# Substitutions in an antibody Fv directed at ribosomal protein bL21

The site on bL21, a protein of the bacterial large ribosomal subunit, presents a mixed chemical problem. Its strands and adjoining loops set lysines beside acidic side chains, together with a glutamine, a glycine and small nonpolar patches, so a binder must accommodate both signs of charge while finding surface to pack against.

Target: MFAIIETGGKQYKVQQGDVLYIEKLNAGEGESVTFDRVLAVSKDGGLVTGSPVVAGATVSGKIEKHGRGQKITVYKYKPKKNYRRKQGHRQPYTKVTIESIQA

Starting Fv: VH: QVQLVQSGAEVKKPGASVKVSCKAFGYTFTSSWLHWVRQAPGQGLEWVGWISPSSGDTRYAQKFQGRVTMTRDTSISTAYMELSRLRSDDTAVYYCARATDGSPLSIGSWGQGTMVTVSS VL: DIQMTQSPSSVSASVGDRVTIACQASQYIDDFLNWYQQRPGKAPQLLIYKASNLQSGVPSRFSGSGSGTDFTLTINSLQPEDFATYYCQQYDTALLTFGGGTKLEIK

The predicted pose of the binder on its target:
Amino acid sequence: MFAIIETGGKQYKVQQGDVLYIEKLNAGEGESVTFDRVLAVSKDGGLVTGSPVVAGATVSGKIEKHGRGQKITVYKYKPKKNYRRKQGHRQPYTKVTIESIQA
Amino acid sequence: QVQLVQSGAEVKKPGASVKVSCKAFGYTFTSSWLHWVRQAPGQGLEWVGWISPSSGDTRYAQKFQGRVTMTRDTSISTAYMELSRLRSDDTAVYYCARATDGSPLSIGSWGQGTMVTVSS
Amino acid sequence: DIQMTQSPSSVSASVGDRVTIACQASQYIDDFLNWYQQRPGKAPQLLIYKASNLQSGVPSRFSGSGSGTDFTLTINSLQPEDFATYYCQQYDTALLTFGGGTKLEIK
Repeated sequence: MFAIIETGGKQYKVQQGDVLYIEKLNAGEGESVTFDRVLAVSKDGGLVTGSPVVAGATVSGKIEKHGRGQKITVYKYKPKKNYRRKQGHRQPYTKVTIESIQA
Repeated sequence: QVQLVQSGAEVKKPGASVKVSCKAFGYTFTSSWLHWVRQAPGQGLEWVGWISPSSGDTRYAQKFQGRVTMTRDTSISTAYMELSRLRSDDTAVYYCARATDGSPLSIGSWGQGTMVTVSS
Repeated sequence: DIQMTQSPSSVSASVGDRVTIACQASQYIDDFLNWYQQRPGKAPQLLIYKASNLQSGVPSRFSGSGSGTDFTLTINSLQPEDFATYYCQQYDTALLTFGGGTKLEIK
């Protein structure tokens, strides 16, 4: 079973046990969160899609950590000097483990 | 308070299967993932897999894929690990362990272990 | 899979000594690392979670440090009950792995 969730303006395809890096949430580390914007869910061999959300579907996750900054890898084709322009803006994030999908 | 009580020692022949049980006490069984970890005599700890008791979903270490099956019965707060096509190098103590409240992936409380001996 | 390398594999020490045990991850795991203590014939017990946090009931002579790939467990002023095997374990991903262990023996 998988679900498509929307959080922080982005969509994620998730299964139980997936570890996600998403836009920062306000709940504390170690707390469970519920994603109630479930756009689609796979069940009984089919896909159930919402209009825009699947009614009664939820996904829960556990907050592992809040952090800042993207991992900015110096790419083979980009000079290091372009890297400096990105380092000034660290993005808040939340690391979440998907615990359950309720459909 | 939290307690995981495992089934007793087993002696098996190569090619057989074994099913170890783990009964949970002192917490809501479906609120925490359970991990299975084994330890061969004189060796280190080896993660076997986890089960979510609420959904029954599992993930196994690749070494055990196709030979291990983890299940649970929520009505009696009991998890099971079945290992098939046993070999002598499957001889080990098998532990069930409860995830911590802070993360489903962080192992906290451990059962007492179940010795499984596989001998010809 | 993330490989966890512990060193040394064994160490002999006396009561009162300070001991350090190292654990290295094959890739960045942030601080998602636990330490376990296992006395002979017993189940492992959680000692330190998330690299540096003492589990409830663990004496303050134990401390953990590190992040990224390199981690250290330190035992200040060893006591007789501290002679055991110590394991690190990463949980950065849903595929958990343990270090090979460090056996701490009385000299």

All structures and outcomes here were computed, and none was measured. Numbering is sequential along each chain. Each design was compared with the parent sequence, the best so far, and its substitutions were carried forward only where stated.

(1) Heavy-chain Trp33Phe + Ala99Gly changed a ring that lay against target Gly17 and an alanine with no steady contact. The pair was predicted to weaken binding. No reliable pose emerged, so loss of packing by the smaller ring is only a possible explanation.

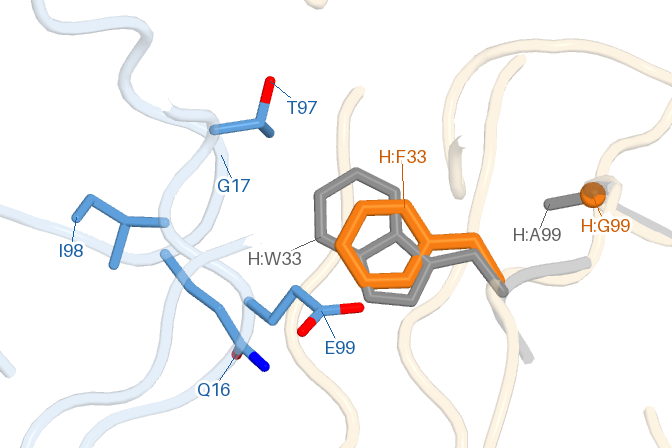
Heavy-chain Trp33Phe + Ala99Gly overlaid on the parent pose near target Gly17 and Glu99, with old side chains gray, new ones orange and target residues blue. Throughout, dashed lines are the polar contacts of just the one model drawn; the text goes by what most predictions agree on, which may be fewer bonds.

(2) Heavy-chain Ser55Gln + Asp101Gln + Ser103His replaced residues that hydrogen-bonded to target Gln16, Lys62 and Glu64, respectively, Asp101 through its backbone. This design was predicted to bind much more weakly and could not be placed confidently. Larger side chains may have fitted poorly where the serines made close polar contacts.

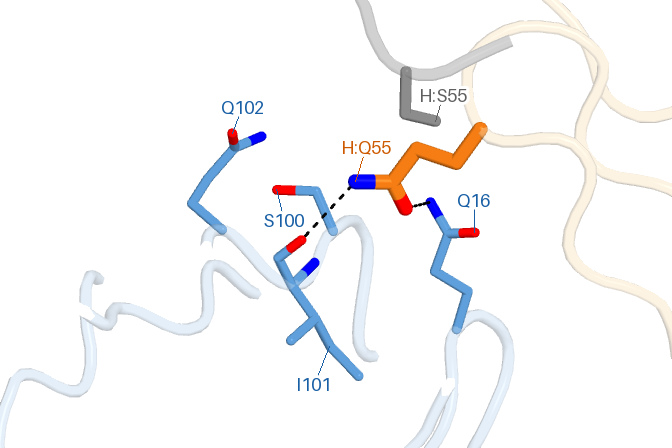
Heavy-chain Ser55Gln near target Gln16 and Ser100.

(3) In light-chain Phe32Asp + Ala94Val, the phenylalanine had rested on target Glu64, Lys65 and Lys95, while the alanine grazed target Gly17 and Val19. The substitutions were predicted to destabilize the complex greatly, leaving its geometry uncertain. Aspartate plausibly sacrificed packing along the lysine chains and brought negative charge close to target Glu64.

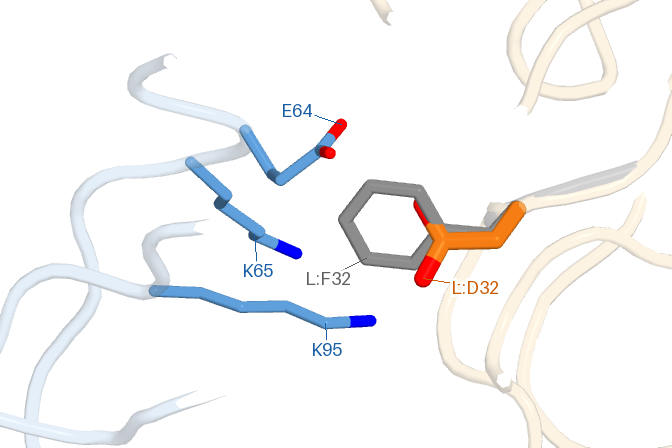
Light-chain Phe32Asp on the parent pose, beside target Glu64, Lys65 and Lys95.

(4) Heavy-chain Ser32His + Asp57Asn altered a serine without lasting contacts and an aspartate that lay against target Gln16. Together they were predicted to strengthen binding, and this design became the parent sequence. Heavy-chain Asn57 hydrogen-bonded to that glutamine, while His32 remained unengaged. An amide can donate as well as accept hydrogen bonds, which may explain the gain, although neither substitution was tested alone.

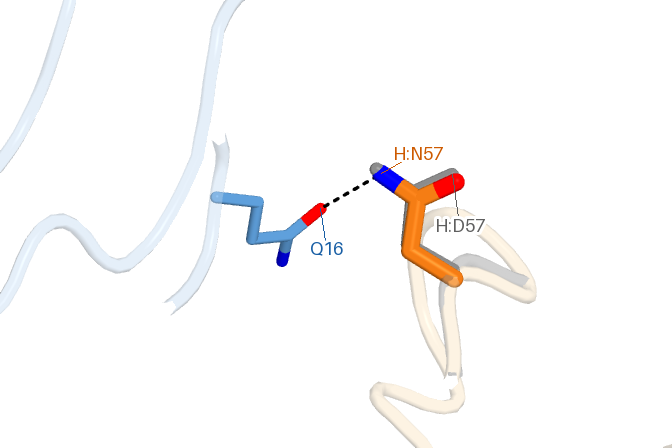
Heavy-chain Asp57Asn beside target Gln16.

(5) Heavy-chain Leu105Tyr + light-chain Asp31Ile replaced a leucine resting on target Thr97 and an aspartate that brushed target Lys65. The design was predicted to bind more weakly. The Fv adopted a different pose, with the tyrosine touching and hydrogen-bonding to target Glu64 and the isoleucine making no steady contact. In this sequence, repositioning may have cost more than the new bond supplied.

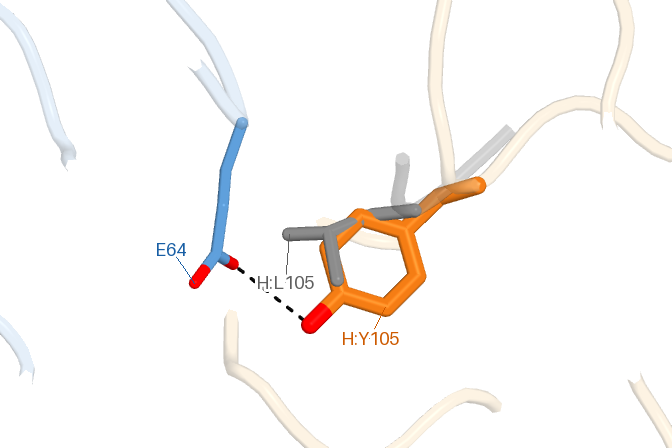
Heavy-chain Leu105Tyr near target Glu64, with the parent overlaid on the new pose.

(6) Heavy-chain Ser52Gly + light-chain Asp92Arg changed a hydrogen-bond partner of target Gln16 and an aspartate that held target Lys95 through a salt bridge and a backbone hydrogen bond. The combination was predicted to weaken binding severely. No dependable pose was obtained, but placing arginine opposite lysine probably turned attraction into repulsion.

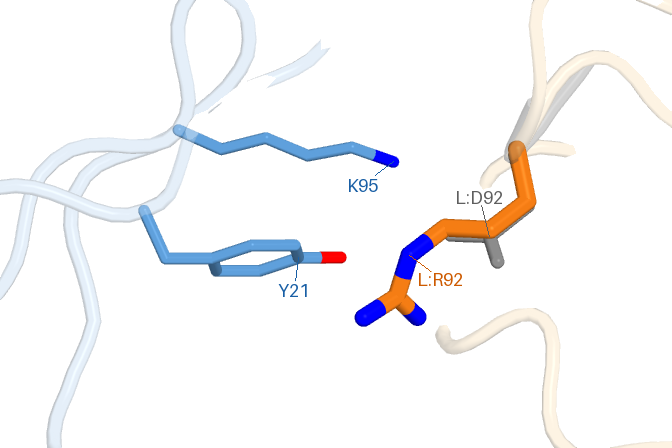
Light-chain Asp92Arg on the parent pose, near target Tyr21 and Lys95.

(7) Heavy-chain Asp101Leu + Pro104His replaced an aspartate whose backbone bonded to target Lys62 and a proline lying against target Lys62 and Thr97. Predicted binding was essentially unchanged. The leucine kept the backbone bond, which needs no particular side chain. The histidine touched target Lys62 and Glu99 and hydrogen-bonded to the latter, perhaps offsetting the lost threonine contact.

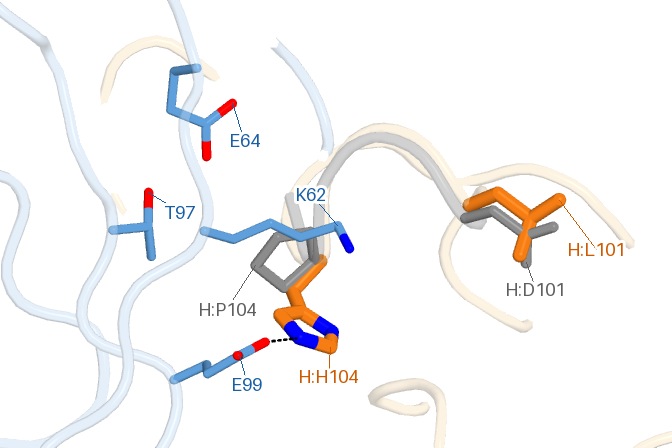
Heavy-chain Asp101Leu + Pro104His with target Lys62, Glu64, Thr97 and Glu99.

(8) Heavy-chain Ala99Gly + Ser106Thr + Ile107Leu involved CDR-H3 residues that made no consistent contact with the target. They were predicted to destabilize the complex markedly, and no convincing pose resulted. Contacts do not explain this, though the shape of the loop may have changed.

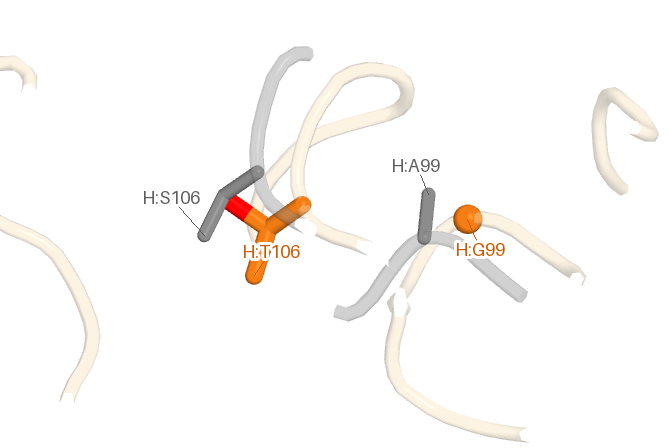
Heavy-chain Ala99Gly + Ser106Thr, with no target residue near enough to draw.

(9) In heavy-chain Leu105Tyr + Ile107Leu + light-chain Leu95Gln, only the first position had a steady partner, target Thr97. The set was predicted to weaken binding. The pose shifted, and the tyrosine again bonded to target Glu64. Heavy-chain Ser31 and Trp33 gained contacts with target Lys62, but heavy-chain Trp33 and Trp50 left target Gly17, and heavy-chain Ser52 lost target Gln16. The exchange appears to have been unfavorable.

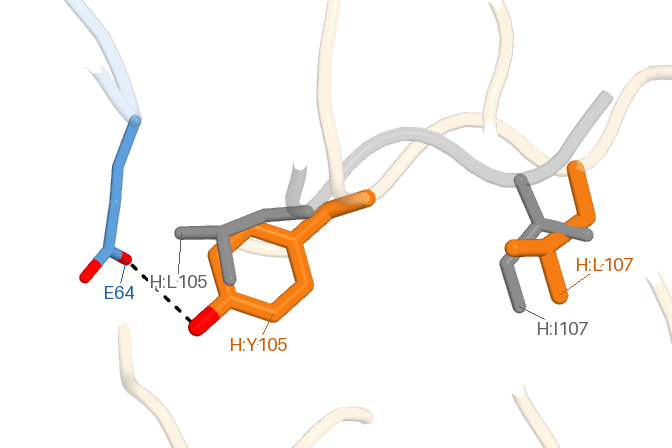
Heavy-chain Leu105Tyr + Ile107Leu near target Glu64, with the parent overlaid on the new pose.

(10) Heavy-chain Ser55Asp + light-chain Asp31Ile + Leu95Gln changed a serine hydrogen-bonded to target Gln16, an aspartate skimming target Lys65 and an unengaged leucine. Predicted to bind more tightly, this design became the parent sequence. Heavy-chain Asp55 preserved the hydrogen bond, and neither new light-chain residue made steady contact. A carboxylate may accept that bond more strongly, but the contacts do not identify the source of the gain.

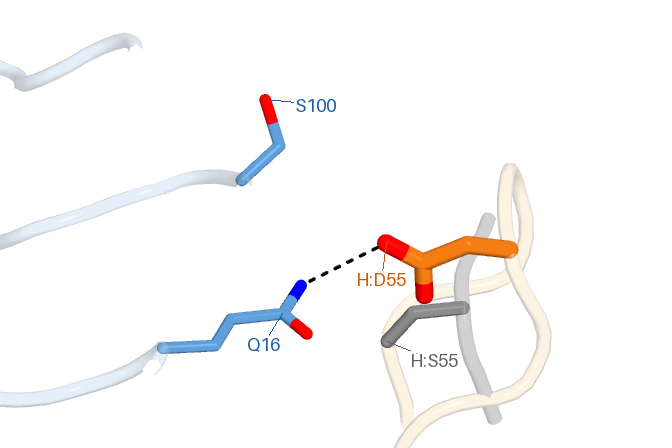
Heavy-chain Ser55Asp near target Gln16 and Ser100.

(11) Heavy-chain Asp55Gln + Ser103Tyr + Leu105Ser replaced hydrogen-bond partners of target Gln16 and Glu64, along with the leucine covering target Thr97. Binding was predicted to weaken sharply, and the pose was unresolved. As in design 2, bulk at heavy-chain positions 55 and 103 may have interfered, here compounded by lost nonpolar surface.

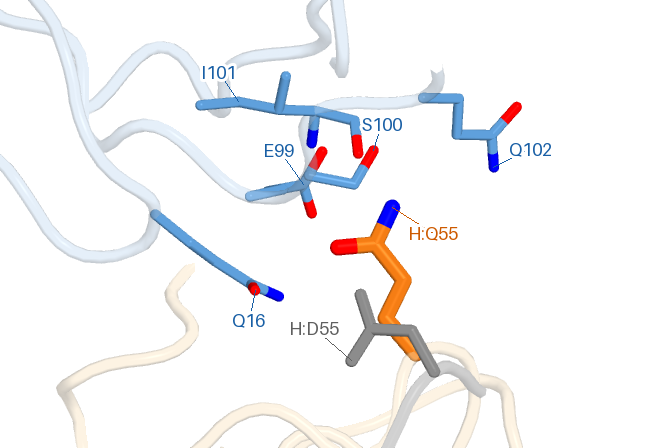
Heavy-chain Asp55Gln on the parent pose, near target Gln16, Glu99 and Ser100.

(12) In heavy-chain Trp33Tyr + Asn57Thr, the tryptophan had spanned target Gly17 and Glu99, and the asparagine had touched and hydrogen-bonded to target Gln16. The pair was predicted to destabilize the complex. Threonine kept those glutamine contacts, while tyrosine bonded to the backbone of target Glu99 but left Gly17. Heavy-chain Ser52 and Arg59 also lost contacts with target Gln16 and Gly17, suggesting a looser hold on that segment.

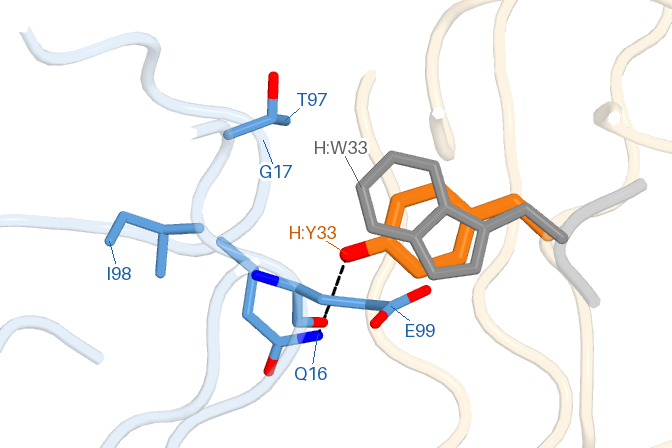
Heavy-chain Trp33Tyr with target Gln16, Gly17 and Glu99.

(13) Light-chain Asp30Glu + Phe32Tyr altered the salt-bridge partner of target Lys65 and the ring lying across target Glu64, Lys65 and Lys95. The design was predicted to bind far more weakly, with no trustworthy pose. Both substitutions are conservative, so this patch may have little room for an extra methylene or hydroxyl group.

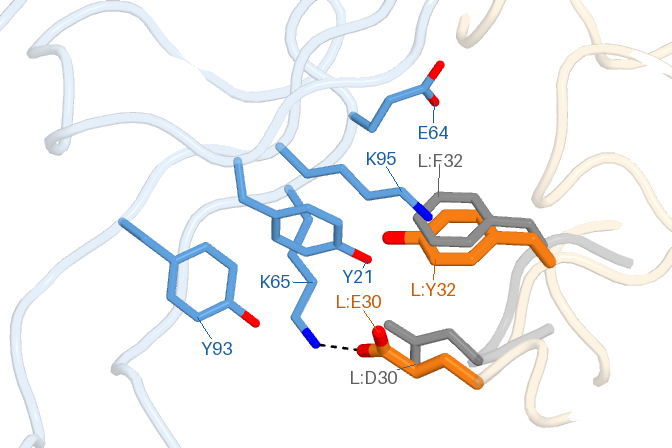
Light-chain Asp30Glu + Phe32Tyr near target Glu64, Lys65 and Lys95.

(14) Heavy-chain Trp50Thr + Asn57Gln + Arg59Lys changed three residues gathered around target Gln16 and Gly17, the arginine also forming a salt bridge with target Asp18. They were predicted to destabilize the complex severely, and the Fv could not be positioned reliably. Lost aromatic surface and altered hydrogen-bond geometry are both plausible causes.

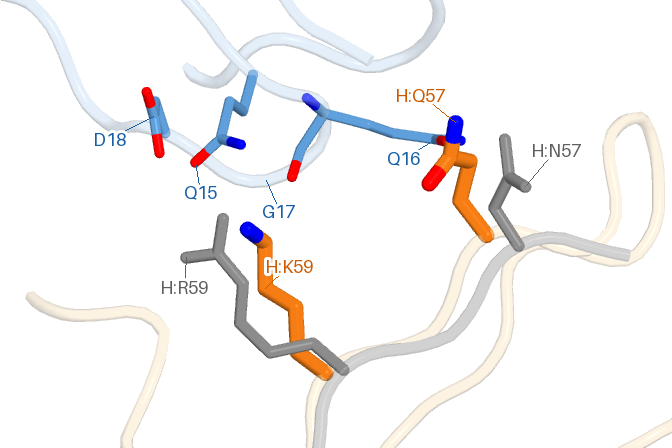
Heavy-chain Asn57Gln + Arg59Lys on the parent pose, beside target Gln16, Gly17 and Asp18.

(15) Heavy-chain Asp55Ser + Ala99Gly + Asp101Arg replaced a hydrogen-bond partner of target Gln16, an unengaged alanine and the residue whose backbone bonded to target Lys62. The design was predicted to bind about as tightly as the parent sequence. Both bonds persisted, again suggesting that heavy-chain position 101 contributed mainly through its backbone.

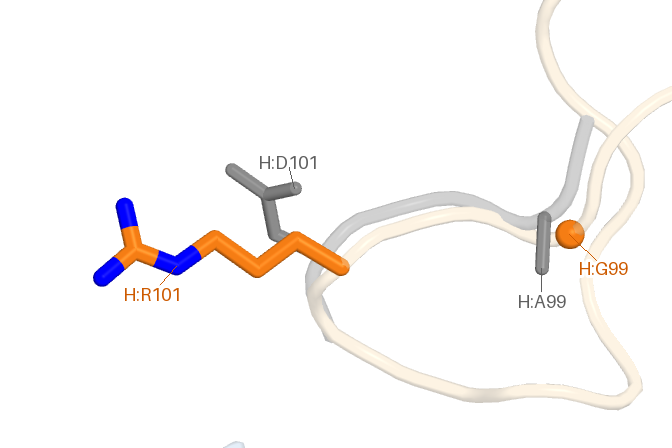
Heavy-chain Ala99Gly + Asp101Arg, with no target residue within drawing range.

(16) Light-chain Tyr28Met + Asp92Trp changed a tyrosine that lacked steady contacts in this parent and the aspartate paired with target Lys95. The substitutions were predicted to weaken binding greatly. The methionine was unengaged, while the tryptophan lay against target Tyr21, Tyr93 and Lys95, and new hydrogen bonds formed nearby. These additions apparently could not replace the salt bridge.

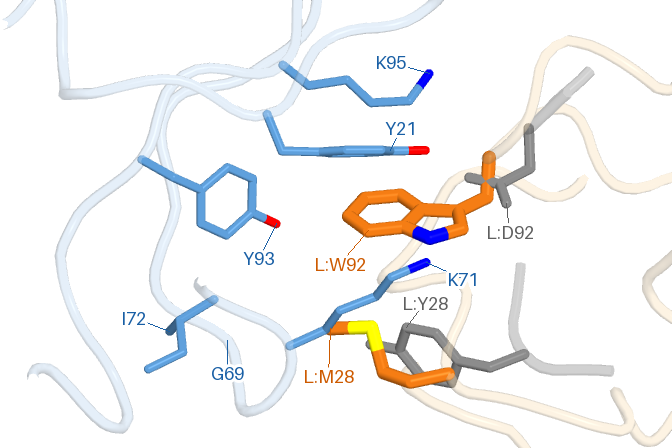
Light-chain Tyr28Met + Asp92Trp with target Tyr21, Lys71, Tyr93 and Lys95.

(17) Heavy-chain Trp33Phe + Asp55Ser + light-chain Ile31Asp replaced the ring on target Gly17 and Glu99, a hydrogen-bond partner of target Gln16 and an isoleucine without lasting contacts. The result was predicted to bind more weakly. Serine kept the bond, and phenylalanine touched target Gln16 and Gly17 but no longer Glu99. Together with designs 1 and 12, this suggests that spanning the patch takes tryptophan's larger ring system.

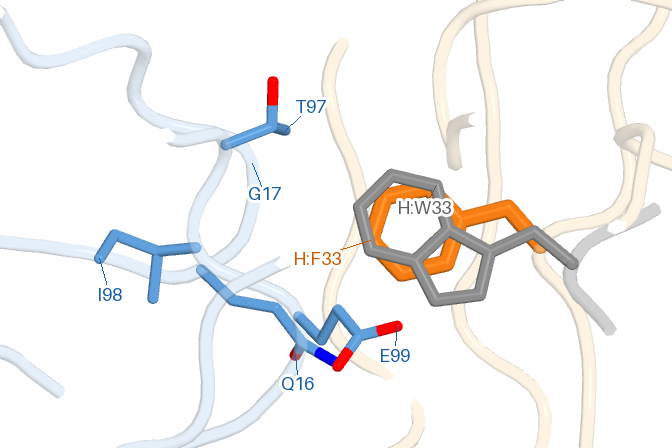
Heavy-chain Trp33Phe with target Gln16, Gly17 and Glu99.

(18) Heavy-chain Thr58Ala + Leu105Tyr changed a threonine with no steady partner and the leucine on target Thr97. The pair was predicted to strengthen binding greatly and was retained. The tyrosine covered target Gly17, Val19 and Thr97 and hydrogen-bonded to the glycine's backbone, while the alanine stayed unengaged. This combination of ring packing and a satisfied hydroxyl probably helped. In designs 5 and 9 the same tyrosine had met target Glu64 instead, so its value appears to depend on the surrounding sequence, possibly including heavy-chain Ala58.

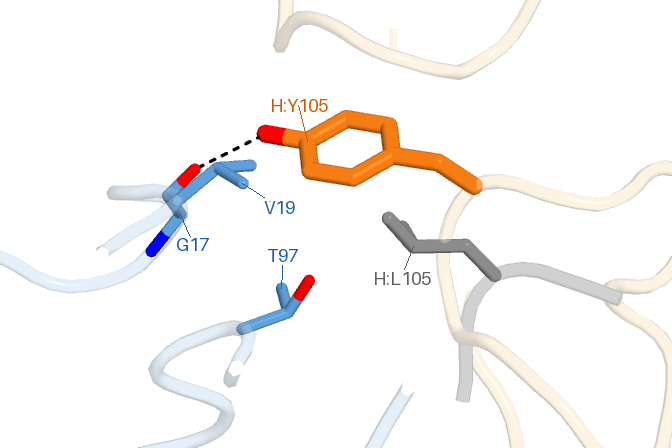
Heavy-chain Leu105Tyr with target Gly17, Val19 and Thr97.

Design 18 was the best overall and was predicted to bind far more tightly than the starting Fv, with a confidently modelled interface. It carried heavy-chain Ser32His + Ser55Asp + Asp57Asn + Thr58Ala + Leu105Tyr and light-chain Asp31Ile + Leu95Gln.

Final Fv: VH: QVQLVQSGAEVKKPGASVKVSCKAFGYTFTSHWLHWVRQAPGQGLEWVGWISPSDGNARYAQKFQGRVTMTRDTSISTAYMELSRLRSDDTAVYYCARATDGSPYSIGSWGQGTMVTVSS VL: DIQMTQSPSSVSASVGDRVTIACQASQYIDIFLNWYQQRPGKAPQLLIYKASNLQSGVPSRFSGSGSGTDFTLTINSLQPEDFATYYCQQYDTAQLTFGGGTKLEIK

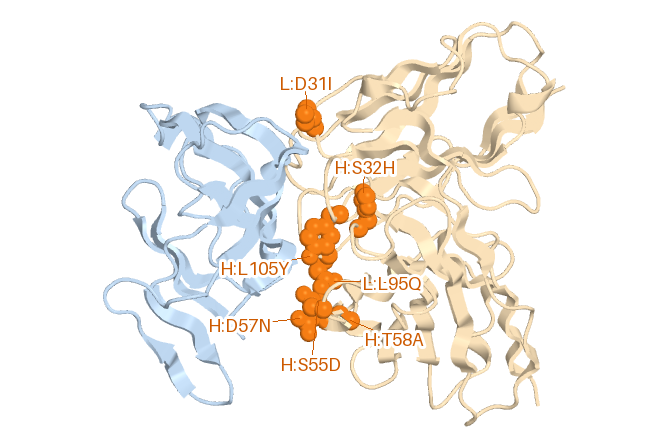
The final complex, with the target pale blue, the Fv pale orange and side chains that differ from the start as orange spheres.

The predictions favor aromatic cover around target Gly17, supplied by heavy-chain Trp33, Trp50 and, where it can also reach target Val19 and Thr97, Tyr105. They favor compact hydrogen-bonding residues at heavy-chain positions 55 and 57 for target Gln16, and at heavy-chain position 103 for target Glu64. Charges were paired in the best model: light-chain Asp30, Asp92 and Lys50 met target Lys65, Lys95 and Glu29, and heavy-chain Arg59 met target Asp18. Light-chain Phe32 provided a nonpolar face for the two target lysines, while heavy-chain position 101 tolerated varied side chains.

The predictions disfavor smaller rings at heavy-chain position 33, bulk at heavy-chain positions 55 and 103, replacement of light-chain Phe32 or Asp92, and new contacts gained at the expense of those around target Gln16 and Gly17. Because substitutions were always made in groups, each of these preferences remains an inference.